The site on this Bacteroidota mRNA interferase posed a mixed chemical problem: lysine and arginine side chains lay among hydrophobic ones, so a binder had to accommodate positive charge while covering nonpolar surface. The binder was a 124-residue nanobody, numbered sequentially along its chain rather than by an antibody scheme. All structures and binding effects were computed, and none was measured.

Target sequence: MVKQYDVYWVDLNPTIGAEMQKIRPCVIVSPKELNIHLDTVIIIPITSAIHGYPYRVGCQLMDRDGEIATDQIRTIDKRRLKSRIATLTTDEIAKLQDILHQMFCE

Starting nanobody: QVQLVESGGGLVQAGDSLRLACAASGITFSDYDFGWFRQAPGKEREYIARIFVGVNEAYYADSVKGRYTISRDNAKNTAYLQMNSLKPEDTANYYCAAYKRDTFEFSPESAAYWGQGTQVTVSS

Backbone model:
Amino acid sequence: MVKQYDVYWVDLNPTIGAEMQKIRPCVIVSPKELNIHLDTVIIIPITSAIHGYPYRVGCQLMDRDGEIATDQIRTIDKRRLKSRIATLTTDEIAKLQDILHQMFCE
Amino acid sequence: QVQLVESGGGLVQAGDSLRLACAASGITFSDYDFGWFRQAPGKEREYIARIFVGVNEAYYADSVKGRYTISRDNAKNTAYLQMNSLKPEDTANYYCAAYKRDTFEFSPESAAYWGQGTQVTVSS
């Protein structure tokens, strides 16, 4: 079962324009109720190209610095999900939730 | 000056095993992850596996999961791909690639260095 705030390898190809491409880590942000019933999930890609843009959230993944690219949030078919890597830490989840609230609710 | 040299390819029968090697020179081996791609005639290059330095983890494409094992030997500056239960569909030119250890994205464009390739042909 795909769980909220788990990080998966995701094949994001093909894409269009400035959309993030490649096989890369993505965090599942859709809630459990949707993940159980739908063939899709909502994800946010993680990049190793650290820019420090507003609204992006820093994380650690496989002992490497990552940046959760909240501006690239999207829905994908579950068939794009590959293997699970990790779960975000409690601190990372709290920061992500706060940023998502700022982006969409304020 | 940087070289990745693949070896171990050849002609084998379906069901056989092969072990590919990728010998690296001109780099600090521990600063890089290593991965393998393959390209069959008339097809796009396919990402196969990557071994991540420092965390002892690996990624495998669905097409090879359970049959292939990627490994590295830091003392010999060499990465390996053990290929078991080979099928005719595995026939391809196999390329080694090196990625900087501070990255985790997979694409041909994100590799820092490439090998020349080694041909694997699996007859039925």

In the starting model, the nanobody's Asp33 in CDR1 formed a salt bridge with target Arg64. CDR2 covered the target's Trp9 and Met62, while CDR3 reached its Lys22–Pro25 and Ile46–Ser48 segments. Each mutant was built on and compared with the reference, the best design up to that point.

Carrying V53T+S110D, the nanobody was predicted to attach more firmly. In CDR2, Thr53 kept the backbone hydrogen bond that valine had made to target Arg64. In CDR3, Ser110 had only grazed target Lys22, whereas Asp110 packed against it and formed a salt bridge. That charge pair was a plausible source of the gain, although neither substitution was tested alone. Both entered the reference.

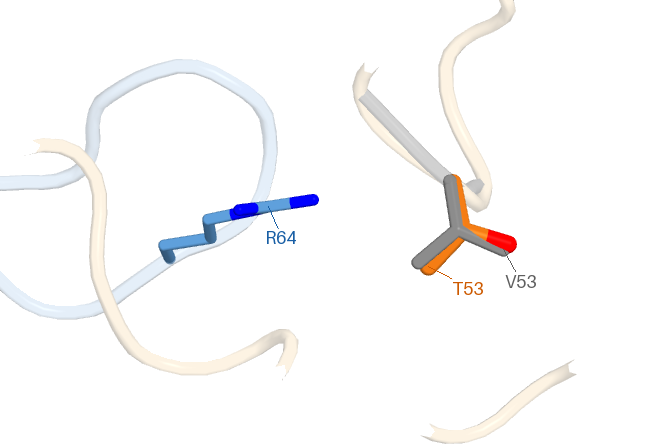
V53T beside target Arg64, with the old side chain in gray, the new one in orange and target residues in blue. These views use one predicted model apiece and draw its polar contacts as dashes; the description keeps to bonds found in a majority of the models.

T53K probably made a worse binder. The backbone hydrogen bond from position 53 to target Arg64 disappeared, and the lysine made only glancing contact with that residue and target Met62. A long cationic side chain may have been ill suited to the neighborhood of an arginine.

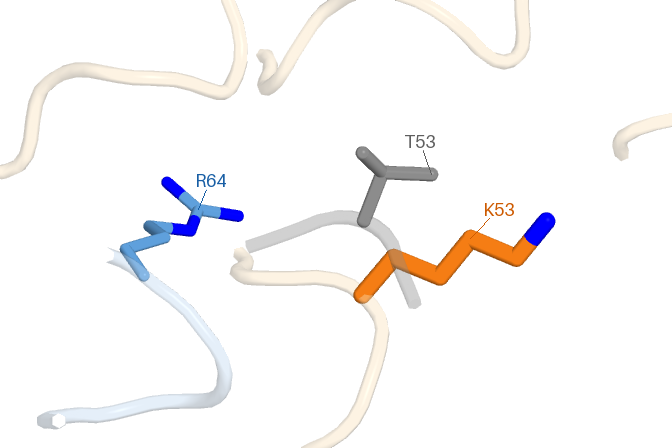
T53K with target Arg64.

Y59R+R101Q fell far short of the reference in prediction. Tyr59 in CDR2 had rested on the target's Trp9, Ile23 and Lys82, and Arg101 in CDR3 had made a backbone hydrogen bond to its Arg64. The mutant could not be placed reliably, so its contacts and each substitution's share of the loss remained unknown.

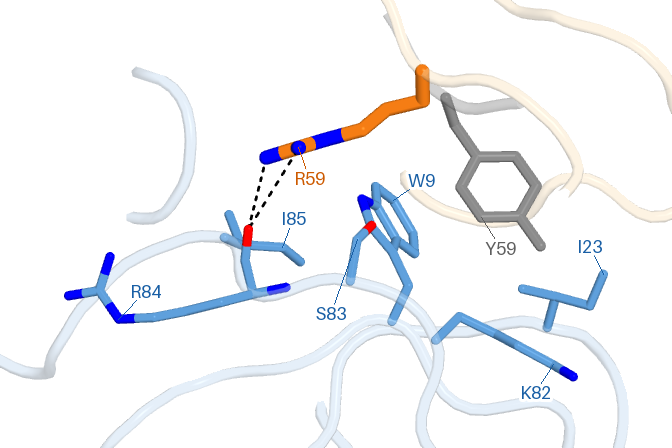
Y59R with target Trp9, Ile23 and Lys82 through Ile85.

In the presence of T103S, modelled binding appeared greatly diminished. This CDR3 position kept its backbone hydrogen bond to target Arg64, but nearby Glu105 lost packing against the target's Lys22, Arg24 and Thr47. Threonine's branched side chain may have helped hold the loop in shape.

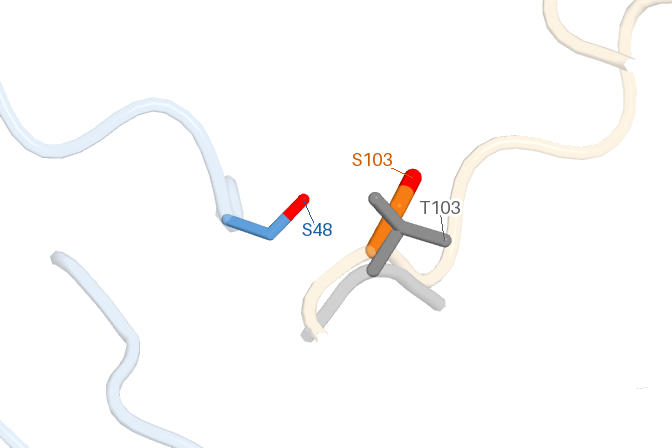
T103S with target Ser48.

With E57L, the nanobody was expected to hold the target more tightly. Glu57 in CDR2 had made no lasting contact, whereas leucine packed against target Met62. Extending nonpolar coverage of the methionine probably accounted for the gain, and this mutant became the reference.

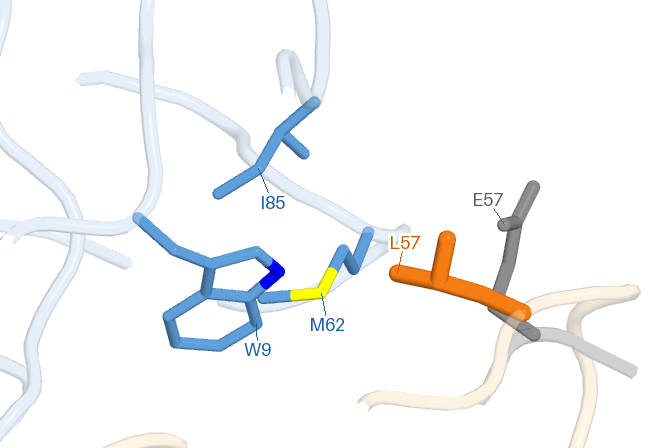
E57L with target Trp9, Met62 and Ile85.

S107G+D110N was probably a much worse binder. Both CDR3 positions had engaged target Lys22: Gly107 now lost that packing, and neutral Asn110 gave up the salt bridge. The nanobody's Glu109 paired with the lysine instead, apparently without compensating. Lost charge, added loop flexibility or both could have been responsible.

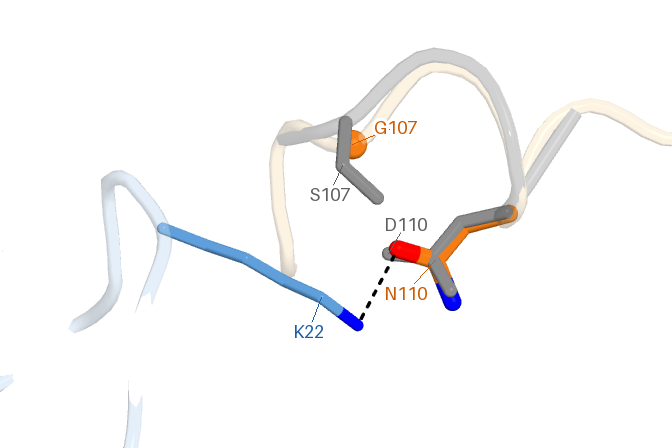
S107G+D110N with target Lys22.

R50Y+T103A was computed to underperform the reference by a wide margin. Tyrosine removed the like-charge approach of CDR2's Arg50 to target Arg64 but made no stable contact, and the nanobody's Arg101 now lay near that arginine. Ala103 retained its backbone hydrogen bond, while the one between nanobody Phe106 and target Ile23 was lost. This mutant could not separate the two effects.

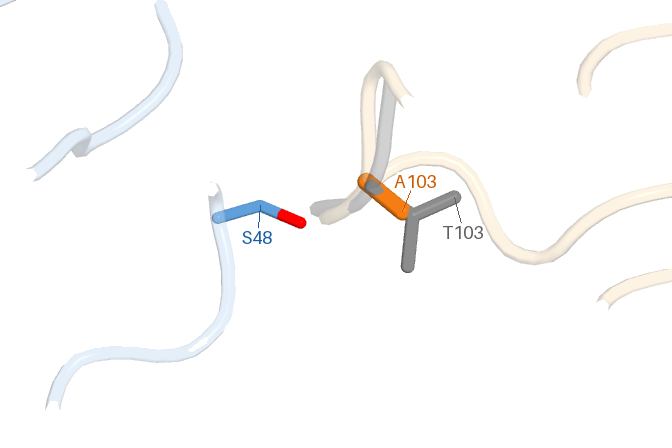
T103A with target Ser48.

Under F104L+D110F, predicted binding was sharply reduced. Phe104 in CDR3 had packed against the target's Pro25, Ile46, Thr47, Ser48, Met62, Arg64 and Gly66. Leucine reached only Pro25, Ser48 and Arg64, adding a backbone hydrogen bond to Ser48. Phe110 could not keep the salt bridge to target Lys22, and the nanobody's Glu105 also lost packing. Either substitution could have been costly.

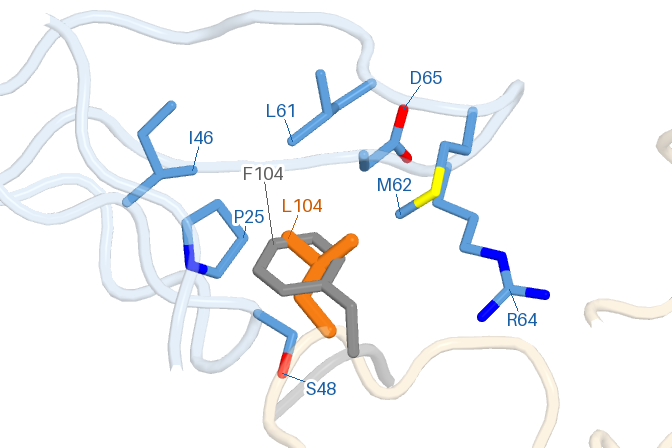
F104L with target Pro25, Ile46, Ser48, Leu61, Met62, Arg64 and Asp65.

Carrying T103Y, the nanobody was predicted to attach less firmly. The backbone hydrogen bond to target Arg64 again persisted, but the ring added no contact, and Glu105 of the nanobody stopped packing on target Thr47. With serine also disfavored, threonine's particular shape seemed to matter more than simply having a hydroxyl.

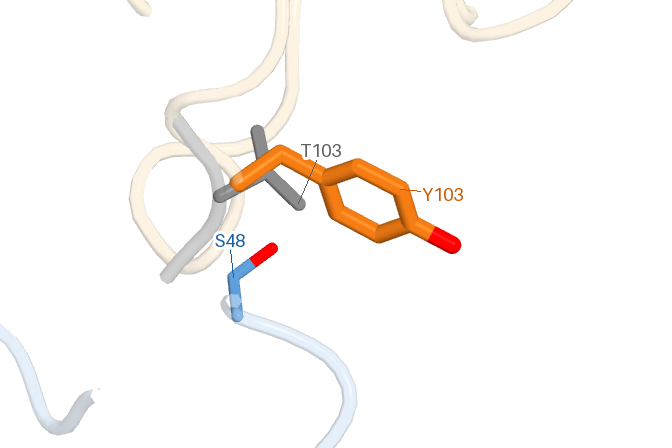
T103Y with target Ser48.

V55T+S107N likely gave a weaker binder. Val55 in CDR2 had touched the target's Met62 and Asp63, but threonine kept only Asp63. Asn107 packed on target Lys22 as serine had. Replacing a methyl with a hydroxyl beside the methionine offered a possible explanation, though it was not isolated.

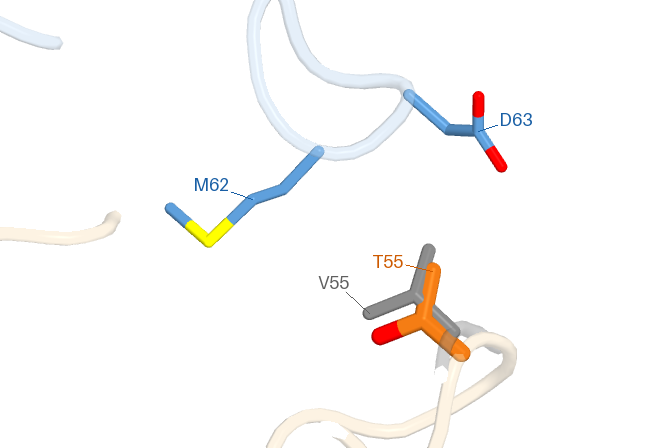
V55T with target Met62 and Asp63.

D33A+T53S stood far below the reference in prediction. Both original residues had engaged target Arg64, Asp33 through a salt bridge and Thr53 through a backbone hydrogen bond. No dependable complex emerged. Removing the arginine's counter-charge was a reasonable suspect, but a contribution from Ser53 could not be excluded.

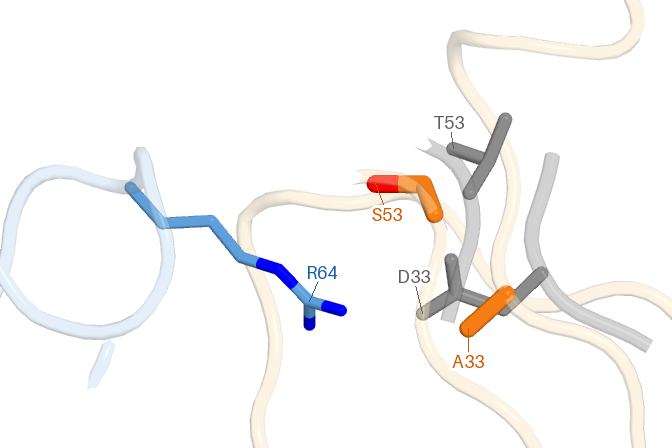
D33A+T53S with target Arg64.

In the presence of F106V+S107R, computed binding dropped steeply. Phe106 in CDR3 had packed on the target's Trp9 and Ile23, with a hydrogen bond between its backbone and that of Ile23. Valine kept only the Ile23 packing, and Arg107 lost serine's contact with target Lys22. Valine may have been too short, arginine may have been repelled by the lysine, or both.

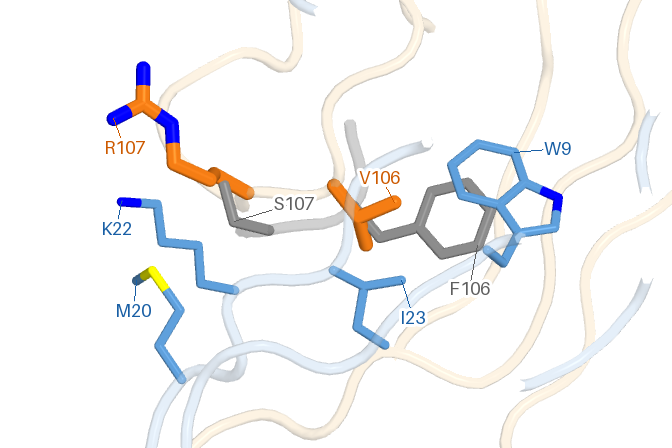
F106V+S107R with target Trp9, Met20, Lys22 and Ile23.

With F52H, the nanobody was expected to attach far less firmly. Phe52 in CDR2 had packed against the target's Trp9, Met62 and Arg64. Histidine kept the first two and exchanged packing on Arg64 for a hydrogen bond, while nanobody Val55 lost target Asp63. The smaller, more polar ring apparently suited this surface poorly.

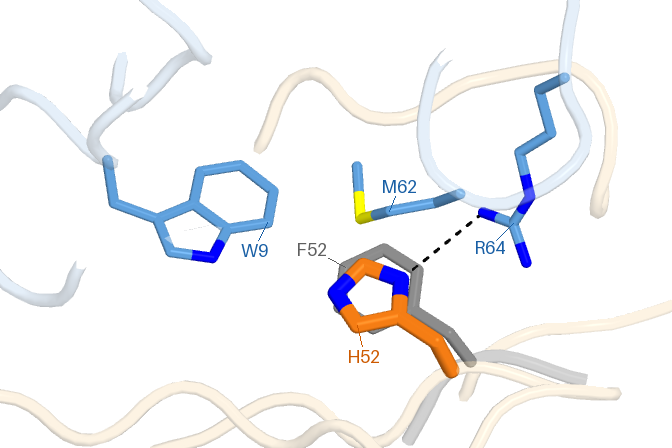
F52H with target Trp9, Met62 and Arg64.

F104M probably yielded a poorer binder. Methionine retained the target's Pro25, Met62 and Arg64, gaining Leu61 and a backbone hydrogen bond to Ser48, but it lost packing on Ile46, Thr47, Ser48 and Gly66. A flexible chain seemed unable to fill the space as the flat ring had.

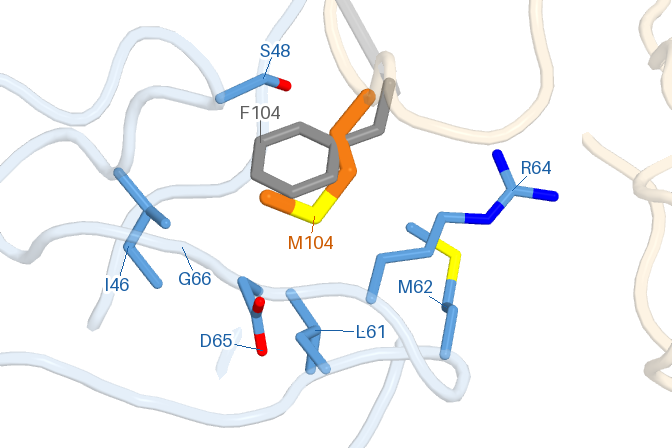
F104M with target Ile46, Ser48, Leu61, Met62 and Arg64 through Gly66.

R50Y alone was predicted to trail the reference badly, so it was sufficient for a large loss without T103A. Tyrosine again found no stable contact, nanobody Arg101 again approached target Arg64, and Val55 lost target Asp63. Relieving an apparent repulsion thus did not help. Arg50 may have supported the nanobody's own loops, but the contacts did not establish this.

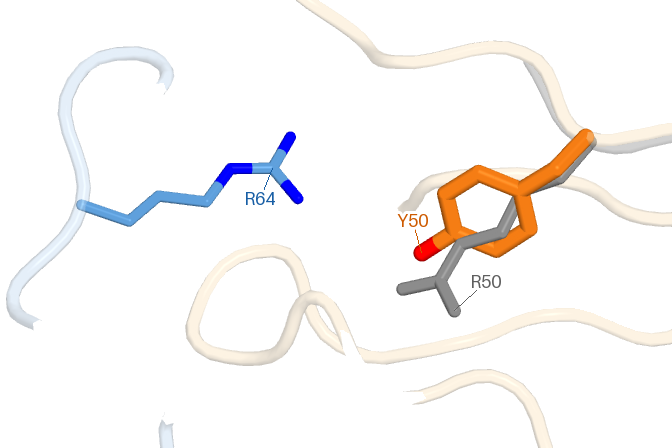
R50Y with target Arg64.

Given R101Q+F104S, modelled binding appeared severely diminished, and no trustworthy pose was obtained. Serine removed the ring behind the broad packing at position 104, which fitted the result with methionine. However, R101Q was present in both this and an earlier unplaceable mutant, so it may also have contributed.

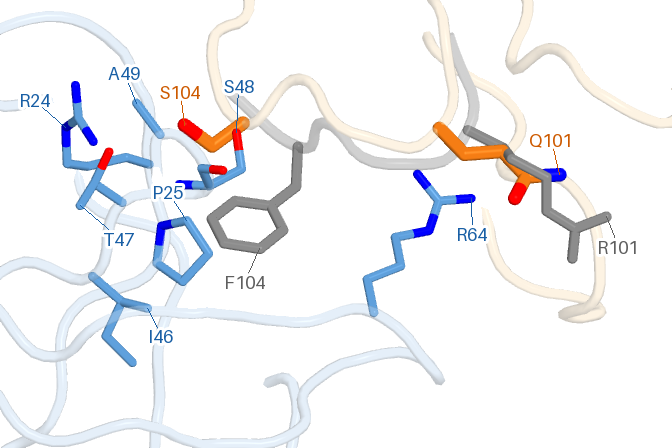
R101Q+F104S laid onto the reference pose, with target Arg24, Pro25, Ile46 through Ala49 and Arg64.

Carrying F52W, the nanobody was predicted to bind much less tightly. Tryptophan touched the same target residues as phenylalanine, Trp9, Met62 and Arg64, while nanobody Arg101 came close to the like charge of Arg64. These contacts hardly explained so large a loss. Together with histidine, the result suggested a narrow tolerance for ring size and polarity.

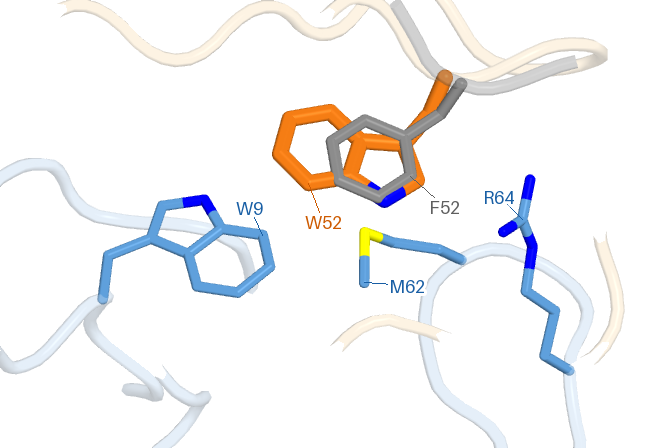
F52W with target Trp9, Met62 and Arg64.

F106I probably made a better binder. Isoleucine preserved the packing on target Trp9 and Ile23 and the backbone hydrogen bond to Ile23, all but the Ile23 packing having been lost in the valine-containing mutant. An aromatic ring was therefore dispensable here, although the unchanged contacts did not explain the gain. The substitution was kept.

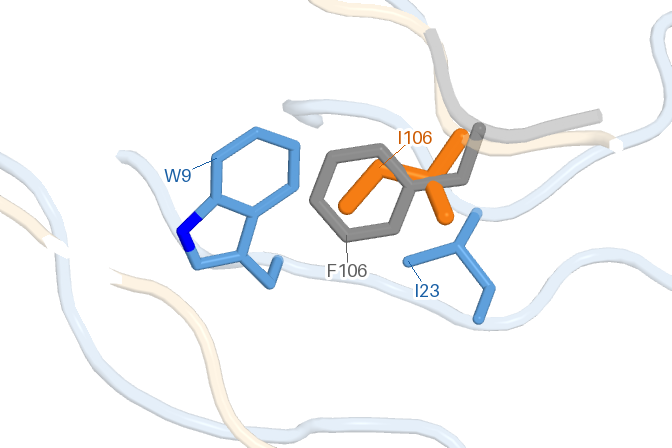
F106I with target Trp9 and Ile23.

The best design overall carried V53T+E57L+F106I+S110D. It was predicted to bind far better than the starting nanobody, with a confidently modelled interface.

Final nanobody: QVQLVESGGGLVQAGDSLRLACAASGITFSDYDFGWFRQAPGKEREYIARIFTGVNLAYYADSVKGRYTISRDNAKNTAYLQMNSLKPEDTANYYCAAYKRDTFEISPEDAAYWGQGTQVTVSS

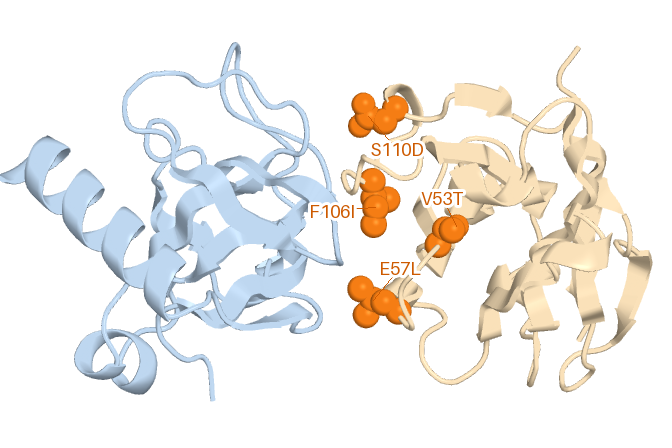
The final complex, with the target in pale blue, the nanobody in pale orange and side chains differing from the start as orange spheres.

The predictions favored a binder that met the target's positive charges with acidic side chains: Asp33 for Arg64, Asp110 for Lys22, Glu105 for Arg24 and framework Asp62 for Lys82. The last two pairs persisted but were never varied. Nonpolar coverage came from the binder's Phe52, Val55 and Leu57 around target Met62, Tyr59 and Ile106 against target Trp9 and Ile23, and Phe104 between target Pro25 and Arg64. Phenylalanine was preferred at binder positions 52 and 104, and isoleucine at 106. Threonine suited 53 and 103, both of which made backbone hydrogen bonds to target Arg64, and Arg50 was worth keeping despite its charge. The models argued against other rings at 52, a smaller or bulkier residue at 103, and lysine at 53. Less directly, from paired substitutions, they also discouraged removing the acidic partners or adding positive charge near the target's lysines.